User: Which surface does this minibinder cover on its target, an MmcQ/YjbR family DNA-binding protein from Actinomycetes?

Target: MITVDQVRPIALALPRAYETVVRDRITFRAGRLVFLAFSRDETVMGVGFPKEEREAMVAAEPEKFALPRKSDMRYNWIHVRLDAVDLDEVRELVIDGWKMCVPKSVAAQIN

Starting binder: NPVYDEFEKVYDFLRRILKAVESQLARLGAPQSKVKIVEGMRKQFEVVEAAYKKILASGVENNELVKILTEKLKKIKEKVVYFIFHILY

The two are predicted to dock like this:
């Protein structure tokens, strides 16, 4: 299972990214926007993802993805099961989520 | 340029979802009839991708052609989404 300790260096390498704790959940922000957050039991990571597309992603790979909780459905957000993904997949998801939270000039620094 | 931004939004989603479907077919050991359908959609996607790359390489802004390519991607996306919900499983 992918751990928070494995994801943390990926997240903190991104420009403007920093770690905080919100209601006992390890959370990563770029400025005021959250791009990555872990469940309290650290088995699920939430990450920025286009809300228009997430139902299709969940349908394609239901073992990896889930819709966010009801209160979060209005946000660009998806849940990822950390026991179903590898580190390369996590890196891609985290970077893509972060790109949604920064200007394009900043996003262009990472490829 | 919002025209190119719209193309890239649809392009990024379609790139991700098509890769996900291909991966899932492989994991499920899907029959060749399903594999062939997805191969067709992949080929259609690659034609649009190649055309967009040629526009970028030209160095000339072409909003009209990029709008046409965006509509082609949206039609491919509709096919892939239909496949996911009605055929894949």

Model: It covers a largely acidic surface of helices and loops, with a small nonpolar patch at target Ala56, Met57, Ala59 and Ala60. Binder Ile17 from the first helix and Ile84 and Phe85 from the third rest on that patch, while binder Arg15, Arg16 and Arg27 pair with surrounding carboxylates. All structures and binding effects here are computed, not measured. Each design is compared with the reference, the best so far, which is initially the starting binder.

User: What does Phe13Trp do in the binder's first helix?

Model: Predicted binding stays about the same, so the swap is not kept. Phenylalanine lies against target Glu53. Tryptophan does too, and its ring NH allows a hydrogen bond to that residue, but this brings no evident benefit.

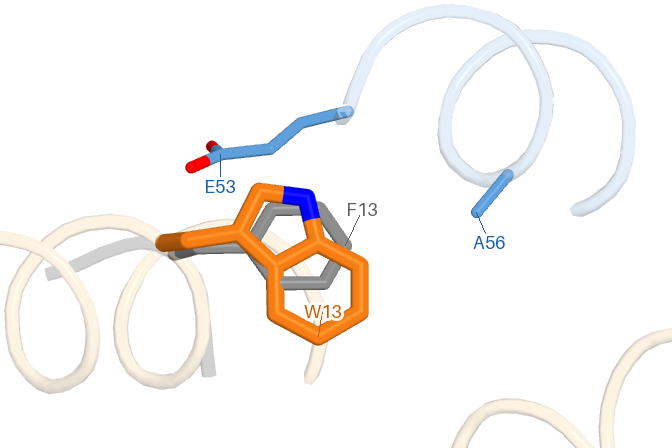
Phe13Trp beside target Glu53 and Ala56, with the old side chain gray, the new one orange and target residues blue. These views use one predicted model apiece and draw its polar contacts as dashes; only those that persist from model to model count as bonds in the text.

User: And Ile84Trp, in the third helix?

Model: It is predicted to weaken binding greatly and is dropped. Isoleucine fits against target Ala59 and Ala60, whereas the tryptophan design has no reliable placement on the target. The bulky ring probably lacks room against these small side chains.

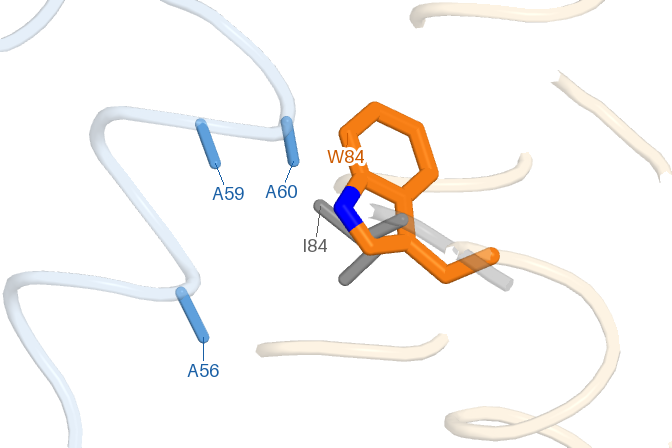
Ile84Trp with target Ala56, Ala59 and Ala60.

User: How does Arg16Val fare in the first helix?

Model: It gives a large predicted loss, and the reference stands. Arginine forms a salt bridge with target Asp96, which short, uncharged valine cannot do. Losing that pairing is a likely cause, though the new complex is too uncertain to interpret.

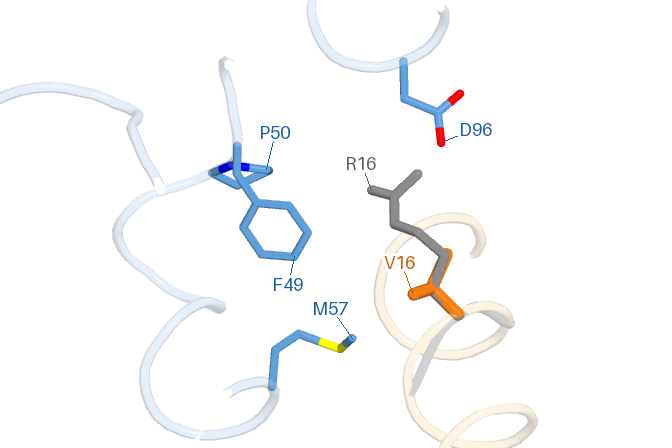
Arg16Val overlaid on the earlier pose, with target Phe49, Pro50, Met57 and Asp96.

User: What about Ser23Asp, further along that helix?

Model: Binding is predicted to be essentially unchanged, so serine stays. It only grazes target Glu61, while aspartate puts a negative charge near target Glu61 and Glu89. Binder Gln24 loses its hydrogen bond to the target Ala60 backbone, and binder Arg27 settles against target Glu63. The like charges appear to be tolerated.

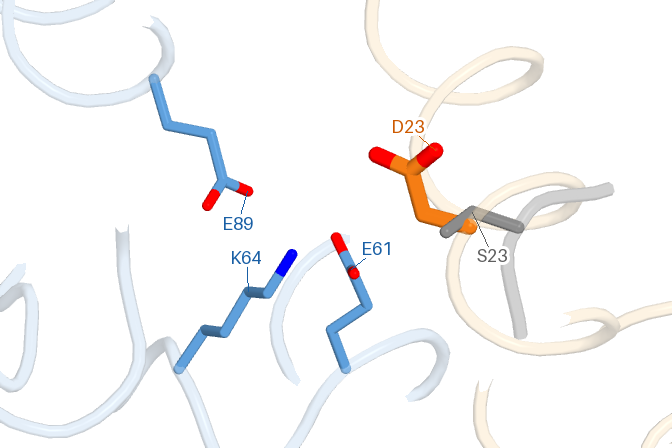
Ser23Asp with target Glu61, Lys64 and Glu89.

User: What happens with Lys9Arg + Arg15Lys + Ala20Gln + Leu65Lys?

Model: This design is predicted to weaken binding sharply and is set aside. In the reference's first helix, Lys9 brushes target Glu52, Arg15 pairs with target Glu92, and Ala20 sits against target Glu61. Leu65, in the third helix, makes no lasting target contact. The new design has no dependable bound structure. Glutamine might crowd the space alanine occupies, but no single swap can be blamed.

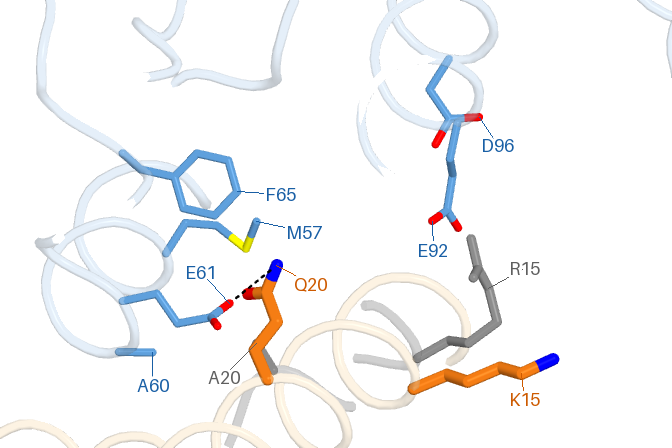
Ala20Gln and Arg15Lys with target Met57, Ala60, Glu61, Phe65, Glu92 and Asp96.

User: And Phe13Met + Arg15Gln + Arg27Lys + Phe85Met?

Model: The result is a predicted loss, so none is kept. Binder Met13 touches target Phe49 and Pro50 as well as Glu53, and Lys27 preserves the salt bridge to target Glu63. However, Gln15 gives up the bridge to target Glu92, and Met85 meets target Glu55 instead of Ala56 and Ala59. Binder Arg16 gains contact with target Phe49, while binder Ile17 leaves target Ala56 and Met57. Poorer coverage of the nonpolar patch and the missing charge may both contribute.

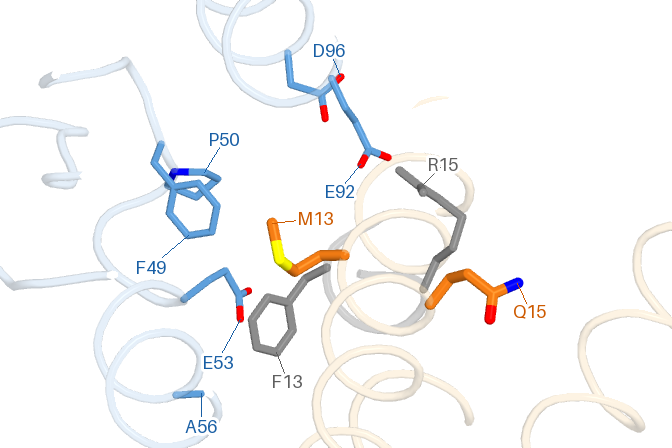
Phe13Met and Arg15Gln with target Phe49, Pro50, Glu53, Ala56, Glu92 and Asp96.

User: What does Phe85Tyr do in the third helix?

Model: It is predicted to strengthen binding, and this design becomes the reference. Phenylalanine touches target Ala56 and Ala59, while tyrosine keeps only Ala59. Elsewhere, binder Phe13 now reaches target Ala56, binder Arg16 target Phe49, and binder Ala20 target Met57. The added hydroxyl shows no hydrogen bond to the target, so the benefit may come from closer seating of the first helix.

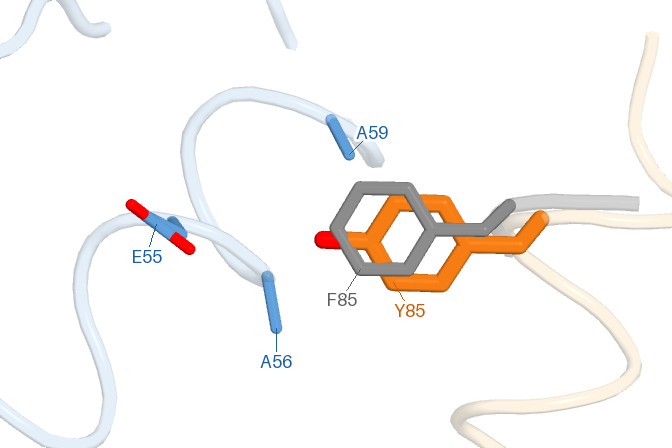
Phe85Tyr with target Glu55, Ala56 and Ala59.

User: How about Ser23Arg in the first helix?

Model: It brings a predicted gain and joins Tyr85 in the reference. Serine at this stage hydrogen-bonds to target Glu61. Arginine lies along target Glu61 and Glu89 and forms salt bridges with both. Its reach and positive charge seem to outweigh the nearby target Lys64 and the loss of binder Arg15's bridge to target Glu92.

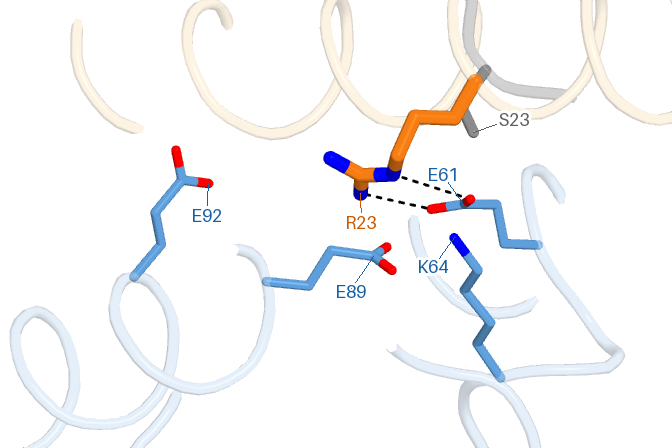
Ser23Arg with target Glu61, Lys64, Glu89 and Glu92.

User: What comes of Val21Leu + Arg23Tyr + Gln24Trp + Tyr89Asn?

Model: A large predicted loss, which leaves the reference in place. There, binder Val21 skims target Ala60, and Arg23 bridges target Glu61 and Glu89. Binder Gln24 and the terminal Tyr89 hydrogen-bond to the target Ala60 backbone, with Gln24 also bonding to target Glu63. No trustworthy arrangement emerges after the swaps. Lost charge, disrupted hydrogen bonds and added bulk are all plausible causes that this design cannot separate.

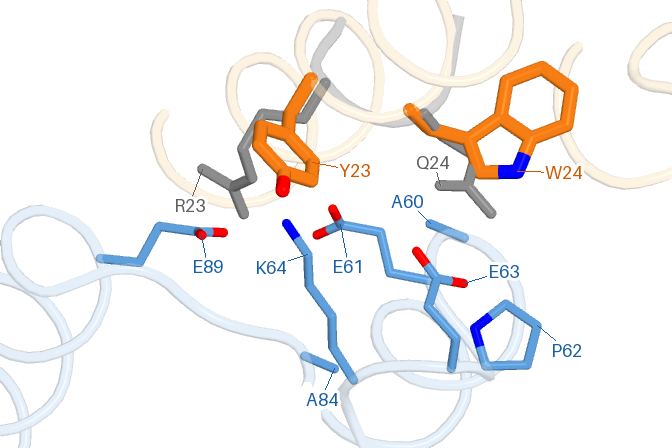
Arg23Tyr and Gln24Trp overlaid on the earlier pose, with target residues including Ala60, Glu61, Glu63 and Glu89.

User: And Arg23Ser + Arg27Lys + Glu46Leu + Ile84Val?

Model: Together they are predicted to weaken binding and are not carried forward. Binder Ser23 hardly reaches target Glu61 and lacks arginine's salt bridges. Lys27 still pairs with target Glu63, Val84 still covers target Ala59 and Ala60, and position 46 in the second helix stays off the interface. Binder Arg15 regains target Glu92, and binder Arg16 replaces Ala20 against target Met57. Removing Arg23 is the likeliest cause, given its earlier effect alone.

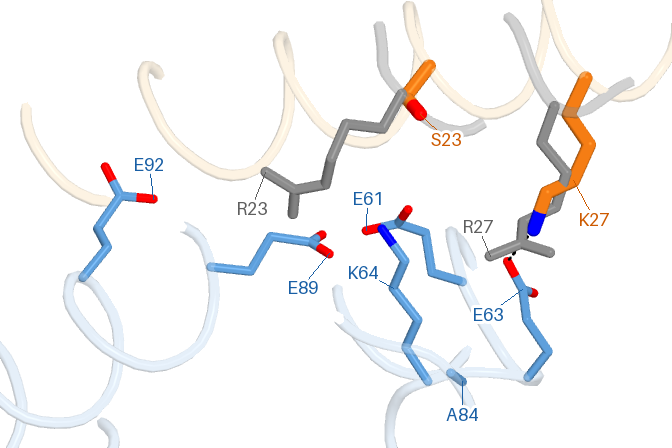
Arg23Ser and Arg27Lys with target residues including Glu61, Glu63, Glu89 and Glu92.

User: What does Arg27Lys do by itself?

Model: It makes no appreciable difference to predicted binding, and arginine stays. Both side chains lie against target Glu63 and form a salt bridge with it, although binder Gln24 loses its bond to the target Ala60 backbone. Either positive residue seems to serve here.

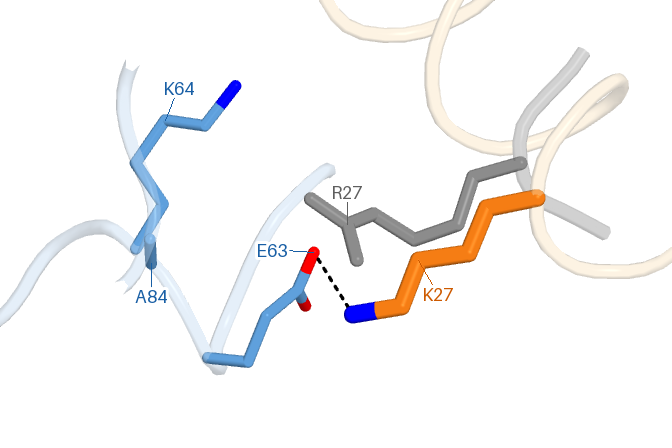
Arg27Lys with target Glu63, Lys64 and Ala84.

User: What about Ile37Glu in the second helix?

Model: Predicted binding holds level, and the reference is unchanged. Neither residue has a persistent contact with the target, which may be why an extra negative charge matters little.

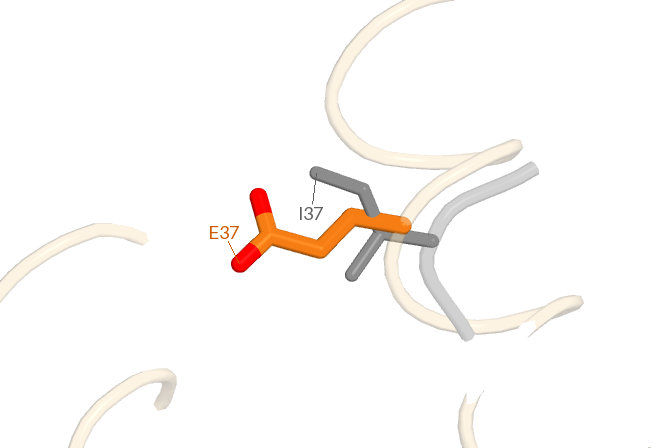
Ile37Glu, with no target residue near enough to draw.

User: How does Ser33Glu + Phe45Trp + Glu61Pro + Lys72Gln fare?

Model: This combination is predicted to strengthen binding, and all four swaps enter the reference. Binder positions 33 and 45 lie in the second helix, 61 in a loop and 72 in the third helix. None steadily touches the target before or after, so contacts do not explain the result. An effect on the binder's own fold, such as proline stiffening the loop, is possible, but no swap can be credited individually.

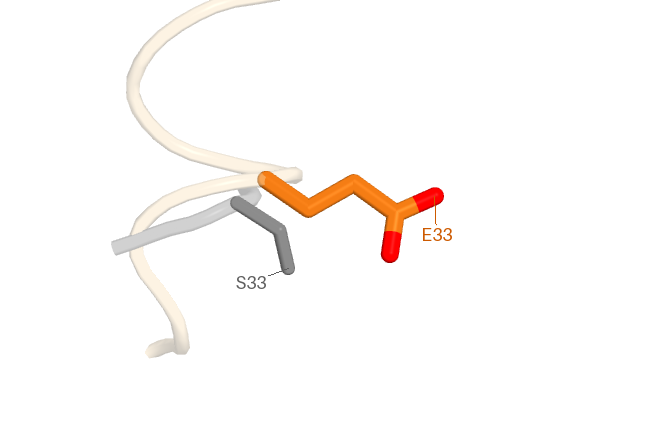
Ser33Glu, with no target residue close enough to show.

User: And Lys54Ala in the second helix?

Model: The predicted effect is neutral, so lysine remains. Neither it nor alanine engages the target, and this positive charge appears to add little from outside the interface.

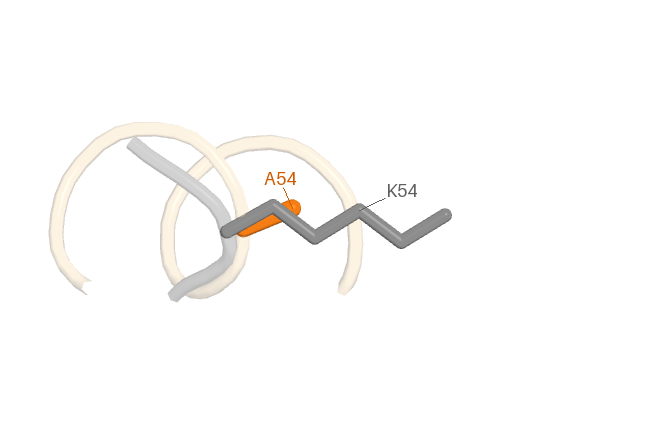
Lys54Ala, with no target residue within drawing range.

User: What does Ile84Trp do in the current reference?

Model: It is again predicted to weaken binding severely and is dropped. Isoleucine still rests on target Ala59 and Ala60, and tryptophan again leaves the binder without a convincing placement. The same result in both backgrounds suggests a tight limit on size here.

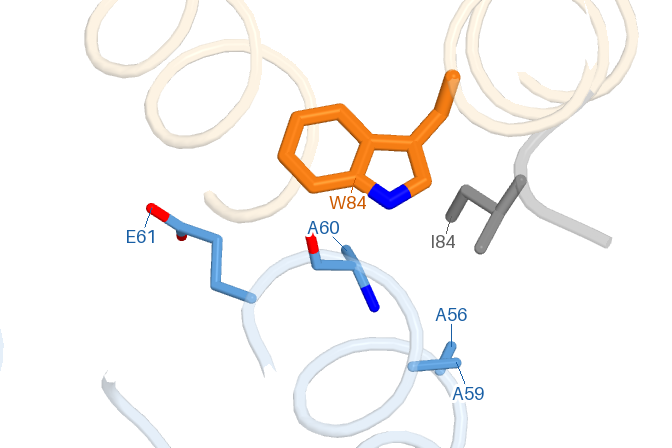
Ile84Trp with target Ala56, Ala59, Ala60 and Glu61.

User: How about Asn63Asp in the third helix?

Model: Binding is expected to stay much the same, and the swap is not adopted. It turns an amide into a similarly sized acid at a binder position that has no stable target contact either way.

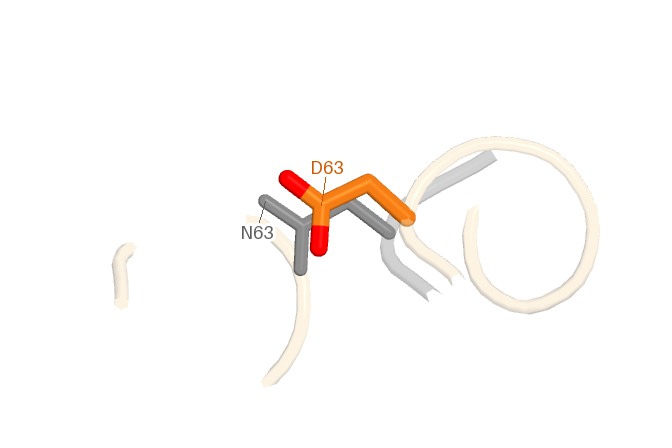
Asn63Asp, with no target residue near enough to appear.

User: What happens with Arg15Asn + Lys19Thr + Arg23His + Gln24Asn in the first helix?

Model: The predicted loss is large, so the reference stands. Binder Arg15 and Lys19 pair with target Asp96 and Glu92 respectively, and their replacements lose touch with the target. His23 still meets target Glu61 but forms no salt bridge to it or to Glu89. Asn24 keeps the bond to the target Ala60 backbone but loses target Glu61 and Glu63. Binder Phe13 also leaves target Ala56, and binder Tyr89 loses its backbone bond. Shorter, largely neutral side chains probably match this acidic surface poorly, though their separate effects are unknown.

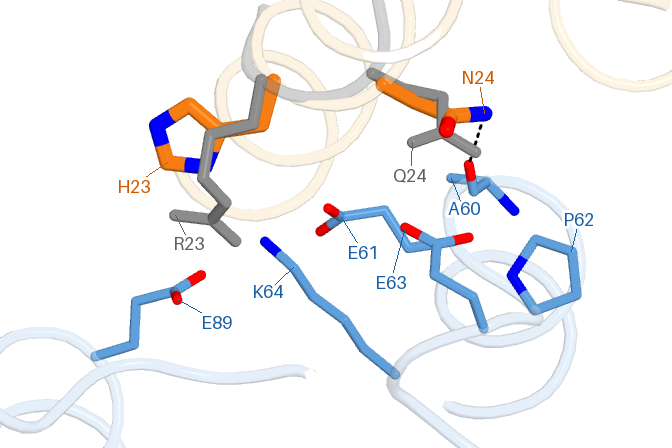
Arg23His and Gln24Asn with target Ala60, Glu61, Pro62, Glu63, Lys64 and Glu89.

User: Which design is best overall, and what does this target want from a binder?

Model: The best carries Ser23Arg + Ser33Glu + Phe45Trp + Glu61Pro + Lys72Gln + Phe85Tyr, with a large predicted gain over the start and a confidently modelled interface.

Final binder: NPVYDEFEKVYDFLRRILKAVERQLARLGAPQEKVKIVEGMRKQWEVVEAAYKKILASGVPNNELVKILTEQLKKIKEKVVYFIYHILY

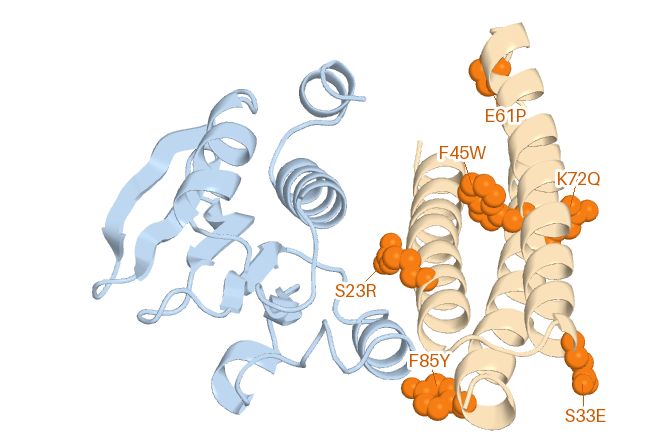
The whole final complex, with the target pale blue, the binder pale orange and side chains that differ from the start as orange spheres.

The predictions favor long, positive side chains along the binder's first helix: Arg15 facing target Asp96, Arg16 facing Glu53 and Asp96, Lys19 facing Glu92, Arg23 facing Glu61 and Glu89, and arginine or lysine at 27 facing Glu63. Single swaps support Arg16 and Arg23 most directly. Binder Asp5 supplies the opposite charge for target Lys104.

Over the target's alanine and methionine patch, they favor closely fitting binder residues: an aromatic ring at 13, Ile17, a small Ala20, Ile84, and tyrosine over phenylalanine at 85. Binder Gln24 and Tyr89 add hydrogen bonds to the target Ala60 backbone, though neither is tested alone.

The predictions argue against tryptophan at binder position 84, valine in place of Arg16, and replacing several of the first helix's charged and hydrogen-bonding residues at once.